A strand-rich protein surface poses an awkward chemical problem: small polar side chains and exposed backbone groups lie among hydrophobic patches, so a binder must cover the greasy parts without stranding hydrogen-bonding groups. Here the target is a YmaF family protein, and its partner is a helical minibinder of 94 residues.

Target sequence: MHDHEIEQMKWMGRNVHVHQYSTQTSVNDGHSHTVQGTTSPVKNTMGHVHNYEGTTTFDDGHVHRFSGTTGPPIYSADGTHYHMLTGTTTFNDGHTHQYTGWTGKNVSG

Starting binder: LLEEYKMMLKFFKKKRKILAKKKLKSKKEVDKLLDEMFNEFKKKFAKEKDYIANFELIKKKVKKLKSVKEKINLMRMFFNMMIKPLKDLIKELQ

Folding the sequences together gives this model.
């Protein structure tokens, strides 16, 4: 069992959920990265938000770090929801990147 | 409910068009336009608390950006991101 799978099992039965995300950064200095990962687990309360952090994909010979807090939920017609994530990566290799995108749908443990 | 989503869709499409046509030369001009658009949205859609909060989040991020180009790019991305889900929501509710 991988550490990620073990971590998801820890959240099972706590009435919490996570979101996966995968969003391209802006093109800066002739390249971009992918901001991807899984948000912190949170209870599905009115107006909730998630924290997120990680390391971008390796592109153009380097990576960046990112972290932040999502916006509150936007609901789909089927009752699932998603969140906006937006921010700026760390300054690495002489530049930063912006990213903005939607998470995927909520995933319960 | 459906009519409010249609009105929000129309709002974001209109603001995207305005942003594309305006000649914005300074960060202060961009921030002023953004504040005007946000205040108008809050007035028209006062009950849409989560949409307002997402718009406010983008407004705060845009204001911290260092260039006119970056500010305009983030505003455009936000409008595009709101338009797609609203179109989908309207389609599902029809």
């Amino acid at each position: 069992m991988h550490d990620h799978e073990i971590e998801q099992m820890k959240w099972m039965g706590r009435n919490v959920h996570v979101h996966q995300y995968s969003t391209q950064t802006s093109v800066n200095d002739g390249h971009s990265h992918t901001v991807q990962g899984t948000t912190s687990p949170v209870k599905n309360t009115m107006g909730h938000v998630h924290n997120y952090e990680g390391t971008t994909t390796f592109d153009d010979g380097h990576v960046h770090r990112f972290s932040g807090t999502t916006g509150p939920p936007i609901y789909s017609a089927d009752g699932t929801h998603y969140h906006m994530l937006t921010g700026t990566t760390t300054f690495n290799d002489g530049h930063t990147h912006q990213y903005t995108g939607w998470t995927g749908k909520n995933v319960s443990g | 409910l459906l009519e409010e989503y249609k009105m929000m869709l129309k709002f974001f499409k209109k603001k995207r068009k305005i942003l594309a046509k305006k000649k914005l030369k300074s960060k202060k001009e961009v921030d002023k336009l953004l504040d005007e658009m946000f205040n108008e949205f809050k007035k028209k859609f006062a009950k849409e608390k989560d949409y307002i909060a997402n718009f406010e989040l983008i407004k705060k991020k845009v204001k911290k950006l260092k260039s006119v180009k970056e500010k305009i790019n983030l505003m455009r991305m936000f409008f595009n991101m709101m338009i797609k889900p609203l179109k989908d929501l309207i389609k599902e509710l029809q």

All structures are computed, and the effect of each replacement is inferred from a prediction of the interface rather than measured. Each step is compared with the parent, the best design so far. Residues belong to the binder unless marked as the target's.

True or false: N to L at position 54 with I to S at position 58 would boost affinity. False; predicted affinity drops sharply. In the parent's helix 3, N54 hydrogen-bonds to the backbone of target P72, and both residues touch target M84. The variant cannot be placed reliably. Leucine cannot make that bond and serine offers less hydrophobic surface, so either may be responsible.

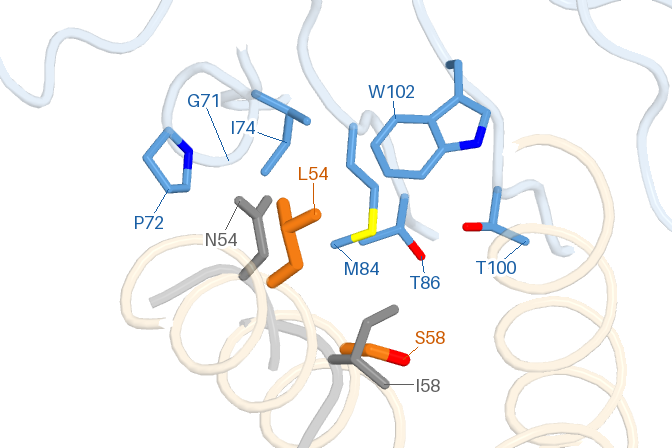
N to L at position 54 and I to S at position 58 near target P72 and M84, with old side chains gray, new ones orange and target residues blue. In every panel, a dashed line is a polar contact in that particular model; some don't hold up in repeat predictions, and the text doesn't count them.

How would binding shift with L to N at position 57 and L to Q at position 74? It would likely weaken. Q74, in helix 4, gains a hydrogen bond to target T100, but residue 57 leaves target M84 and T86 for target P72. Losing two leucines may cost more than the bond repays.

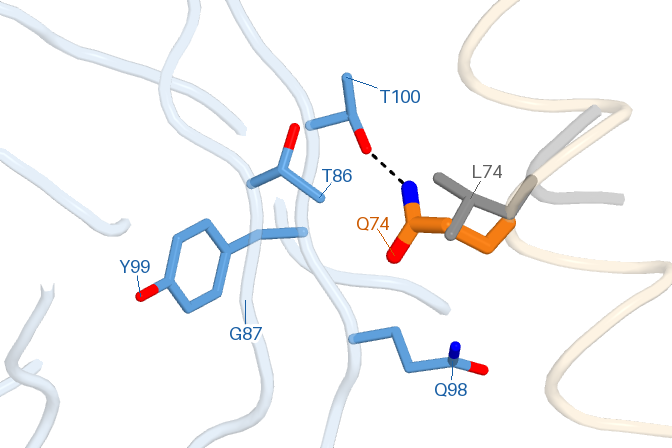
L to Q at position 74 near target T86 and T100.

Could M to Q at position 81 weaken the interaction? Unlikely; it should stay similar. Glutamine keeps methionine's contacts with target M84, T100, G101 and W102, and adds hydrogen bonds to target T100 and G101. These may only offset the cost of burying an amide.

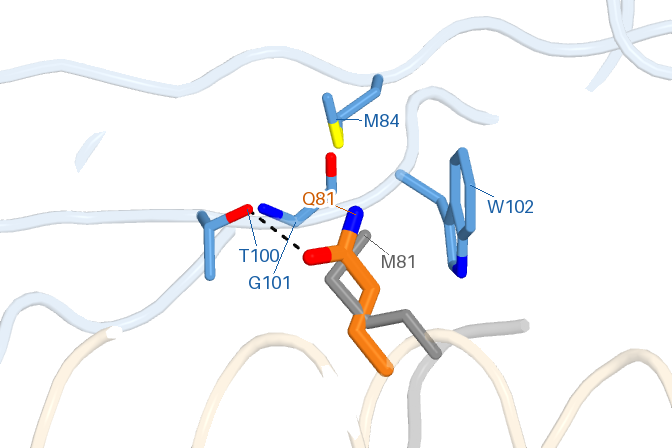
M to Q at position 81 near target T100, G101 and W102.

Is N to S at position 54 with E to T at position 92 deleterious to binding? Yes, severely so in the prediction. No dependable binding arrangement emerges. Serine may be too short to reach the backbone of target P72, though replacing E92, which rests against target A77, could also matter.

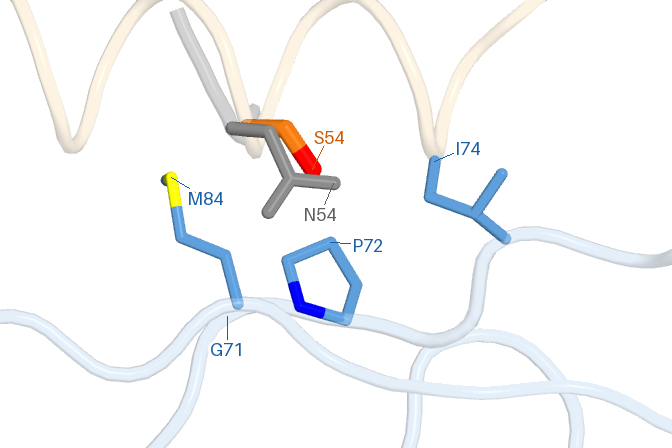
N to S at position 54 near target P72 and M84.

Is L to F at position 89 with E to W at position 92 an improvement or a regression? A large predicted regression. Both original helix 4 residues touch target A77. Two aromatic rings may crowd this spot, but the modelled complex is too uncertain to show it.

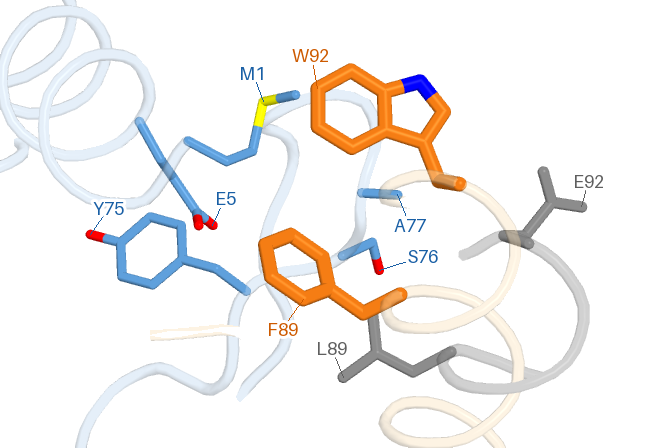
L to F at position 89 and E to W at position 92 near target S76 and A77.

True or false: Y to F at position 51, N to M at position 54 and P to L at position 85 would raise affinity. False; computed affinity falls steeply. In the parent, Y51 meets target I74, and P85 meets target Y82 and W102. The variant has no trustworthy placement. Losing the N54 hydrogen bond is again a suspect, though never tested alone.

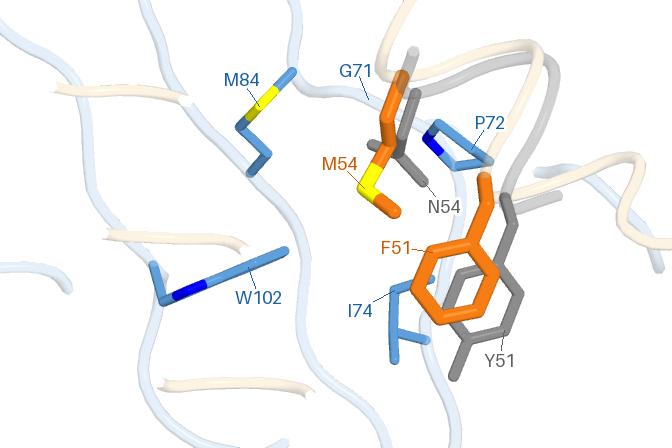
Y to F at position 51 and N to M at position 54 near target P72 and I74.

How would binding respond to L to V at position 89? It would probably weaken. Leucine reaches target A77, whereas valine makes no lasting contact. The shorter side chain, which also suits a helix less well, seems unable to span the gap.

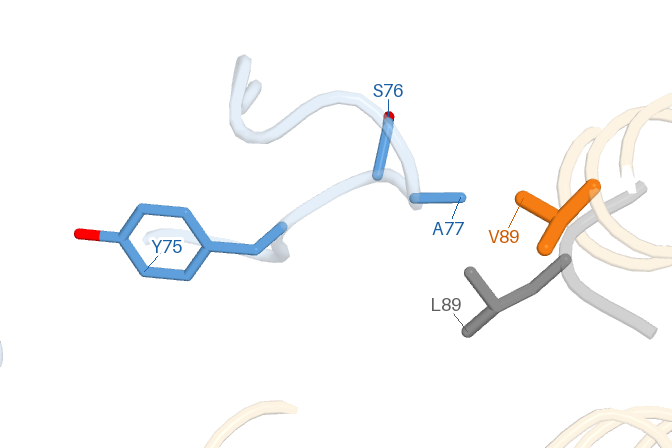
L to V at position 89 near target S76 and A77.

Could A to R at position 53 loosen the interaction? Probably not; it should hold about level. Arginine keeps the contact with target P72 and adds a hydrogen bond to the backbone of target G47. Ordering such a flexible side chain may cancel the benefit.

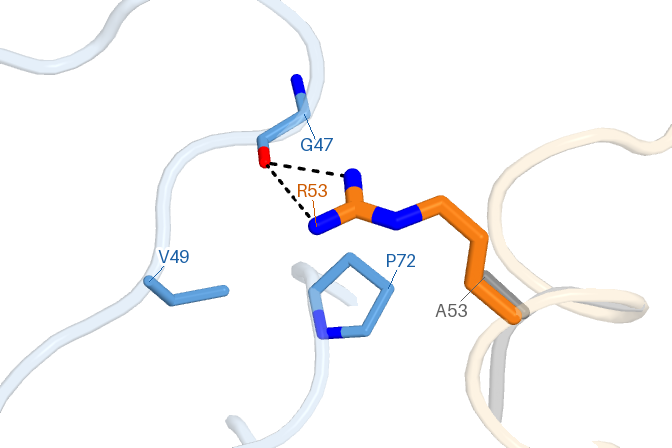
A to R at position 53 near target G47 and P72.

Is L to Y at position 57 harmful to binding? No, it is predicted to be neutral. Tyrosine still covers target M84 and T86, reaches target T70 and G71, and hydrogen-bonds to the backbone of target T69 and T86. However, D50, N54 and L65 lose contacts, perhaps balancing the gains.

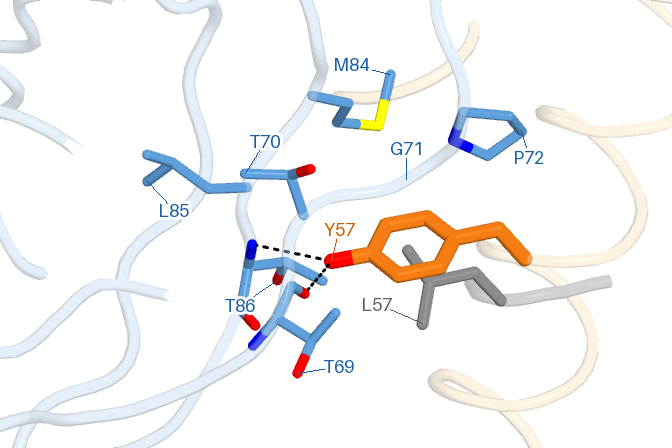
L to Y at position 57 near target T69, M84 and T86.

Is E to D at position 70 an advance or a setback? Neither; modelled binding is on par with the parent. Both acidic side chains only graze target Q98, so shortening this one probably changes little.

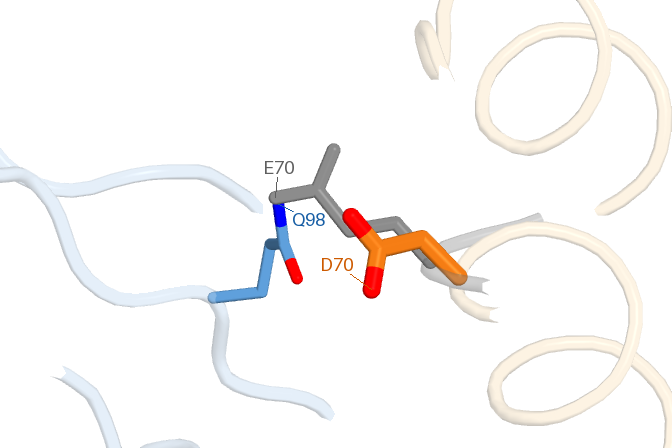
E to D at position 70 near target Q98.

True or false: M to R at position 81 would increase affinity. False; expected affinity is far lower. Arginine hydrogen-bonds to target T23 and T100 but gives up packing against target M84 and W102. Since glutamine keeps that packing and is tolerated, this site seems to accept polarity more readily than a long, charged group.

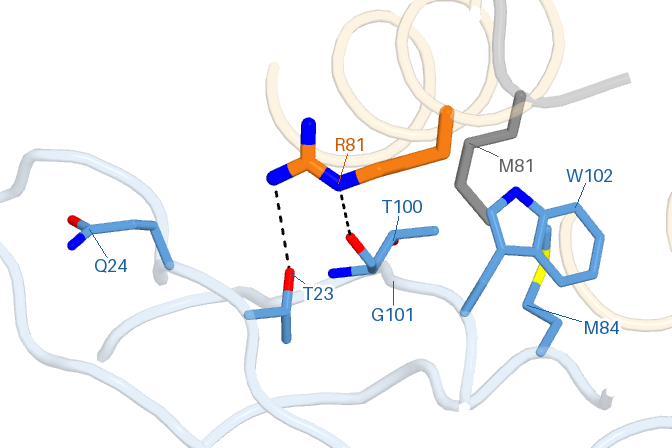
M to R at position 81 near target T23, M84 and W102.

How would binding change with D to Y at position 50? It would probably strengthen. Aspartate touches only target P72. Tyrosine spreads across target G47, P72, P73 and Y75 and hydrogen-bonds to the backbone of target G47. Aromatic rings sit well against prolines, which may explain the gain. This variant becomes the parent.

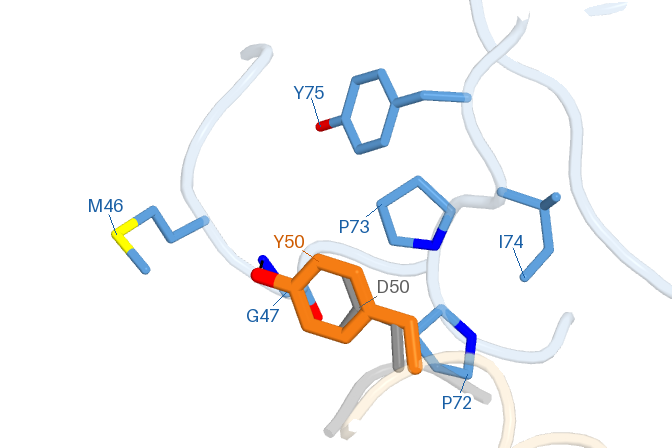
D to Y at position 50 near target G47, P72, P73 and Y75.

Could L to F at position 89 weaken the interaction? Yes, it likely does. In this parent, leucine touches target S76 and A77. Phenylalanine trades target A77 for target Y75, suggesting that the rigid ring cannot settle where leucine does.

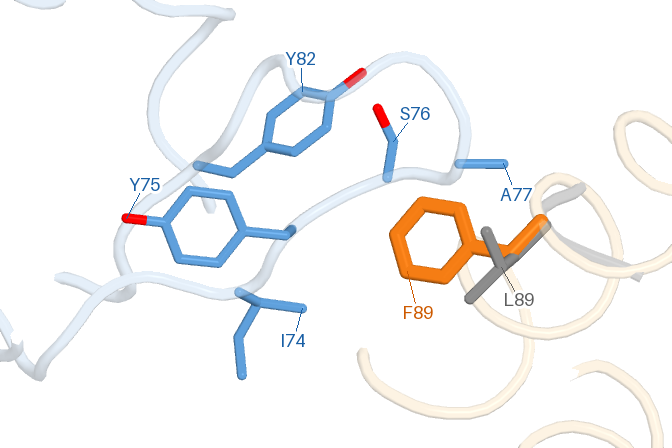
L to F at position 89 near target Y75, S76 and A77.

Is P to G at position 85 with L to F at position 89 deleterious? No; the pair is predicted to be advantageous. Glycine largely gives up proline's contact with target W102, but F89 now lies against target I74, Y75, S76 and Y82. Only the glycine distinguishes this variant from the previous one, so removing proline may give the ring room or let the helix adjust. Both replacements carry forward.

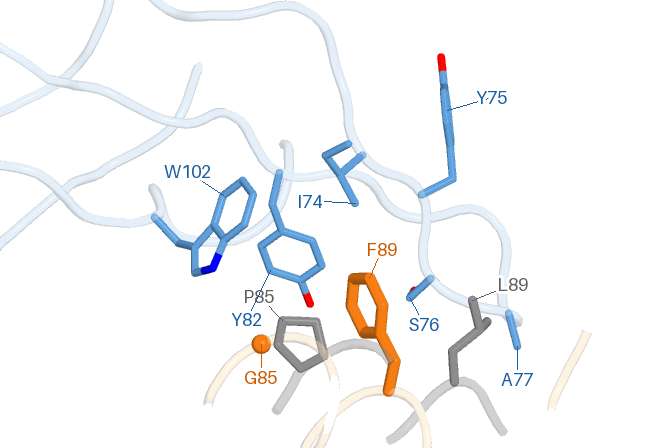
P to G at position 85 and L to F at position 89 near target I74, Y82 and W102.

Is combining I to L at position 58, K to Q at position 61 and F to L at position 89 an improvement or a regression? A predicted improvement. Q61 keeps lysine's contact with target T86 and adds target G87, while E92 gains a hydrogen bond to the backbone of target A77. Yet residue 58 now only brushes target M84 and T86, and residue 89 retains just target S76. The contacts do not clearly explain the gain. All three replacements enter the parent.

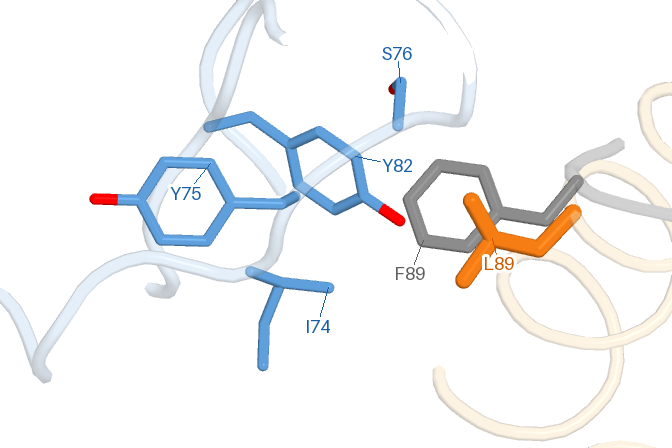
F to L at position 89 near target I74, S76 and Y82.

True or false: M to W at position 82 with L to W at position 89 would boost affinity. False; predicted affinity plunges. In the parent, M82 touches target W102 and L89 touches target S76. The tryptophans may be too bulky, but without a credible placement neither can be singled out.

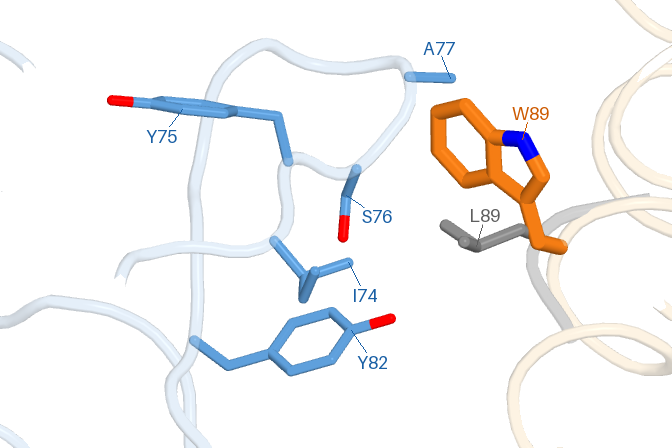
L to W at position 89, overlaid on the parent's pose near target S76 and Y82.

How would binding shift with L to F at position 65 and E to K at position 70? It would likely weaken. Loop residue 65 and helix residue 70 both stay against target Q98, which gains hydrogen bonds with N73 and the K70 backbone. Meanwhile Q61 loses target T86 and G87, so a local gain may be paid for nearby.

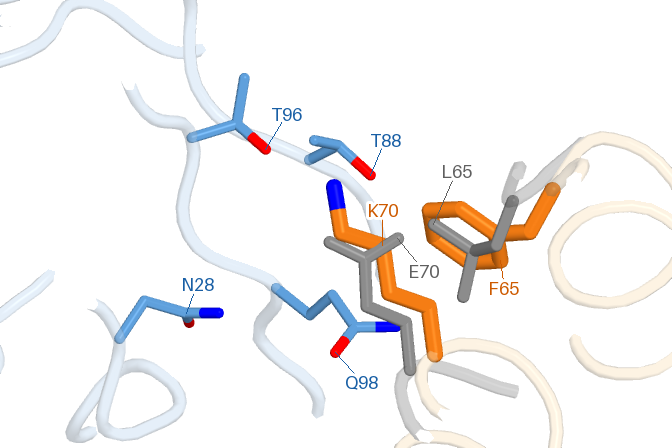
L to F at position 65 and E to K at position 70 near target Q98.

Could L to M at position 57 with Q to K at position 61 impair binding? Unlikely; it should remain similar. Methionine keeps target M84 and T86 and adds target T70 and G71, while lysine loses target G87. The effects may cancel, or both may be small.

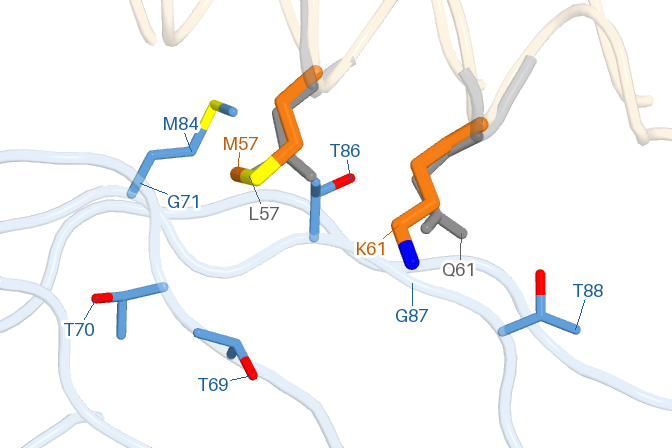
L to M at position 57 and Q to K at position 61 near target M84, T86 and G87.

Is Y to V at position 50 deleterious? Yes, strongly so in the prediction. Valine touches only target P72, losing the hydrogen bond to target G47 and the spread over target P73 and Y75. Hydrophobicity alone apparently cannot substitute for tyrosine's reach and hydroxyl.

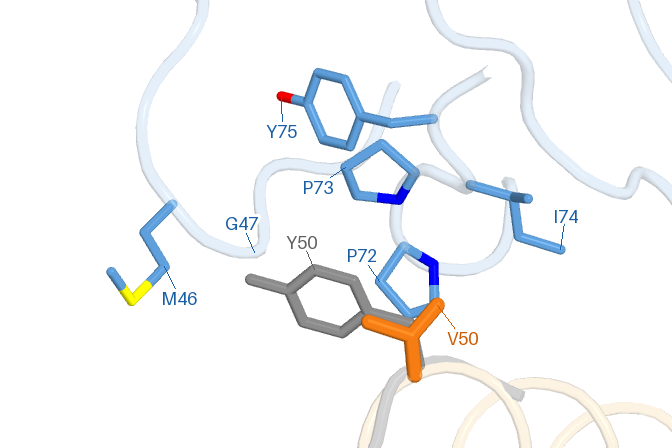
Y to V at position 50 near target G47, P72 and Y75.

The best design comes from the step that changes positions 58, 61 and 89 together. It differs from the start by Y50, L58, Q61 and G85, and is predicted to bind far better, with a confidently modelled interface.

Final binder: LLEEYKMMLKFFKKKRKILAKKKLKSKKEVDKLLDEMFNEFKKKFAKEKYYIANFELLKKQVKKLKSVKEKINLMRMFFNMMIKGLKDLIKELQ

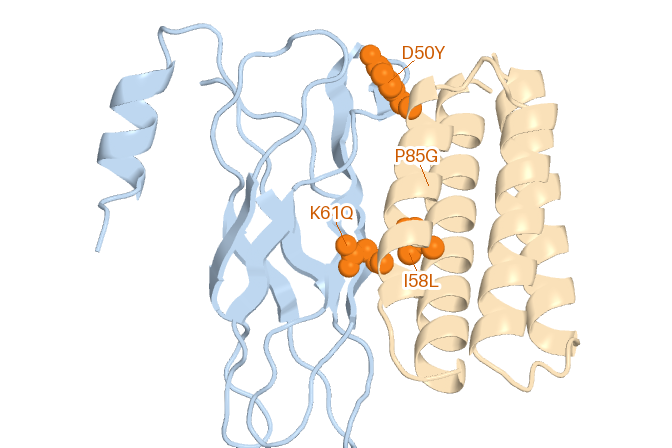
The final complex, with the target pale blue, the binder pale orange and side chains that differ from the start as orange spheres.

On helix 3, the predictions favor tyrosine at position 50, covering target P72 and P73 while bonding to the backbone of target G47. They also favor keeping N54 against the backbone of target P72, though that evidence comes from combined replacements. Position 57 accepts leucine, tyrosine or methionine, all of which cover target M84 and T86. L58 and Q61 are supported only as part of a group.

On helix 4, the predictions favor an uncharged methionine or glutamine at position 81, lying against target M84 and W102, with L74, M77, F78 and M82 supplying hydrophobic contact nearby. Leucine suits position 89, where phenylalanine fares well only alongside G85. They argue against valine at 50 or 89, arginine at 81 and the tryptophan-containing pairs tried on this helix. Extra hydrogen bonds alone bring no dependable gain in predicted binding, especially when packing is lost to make them.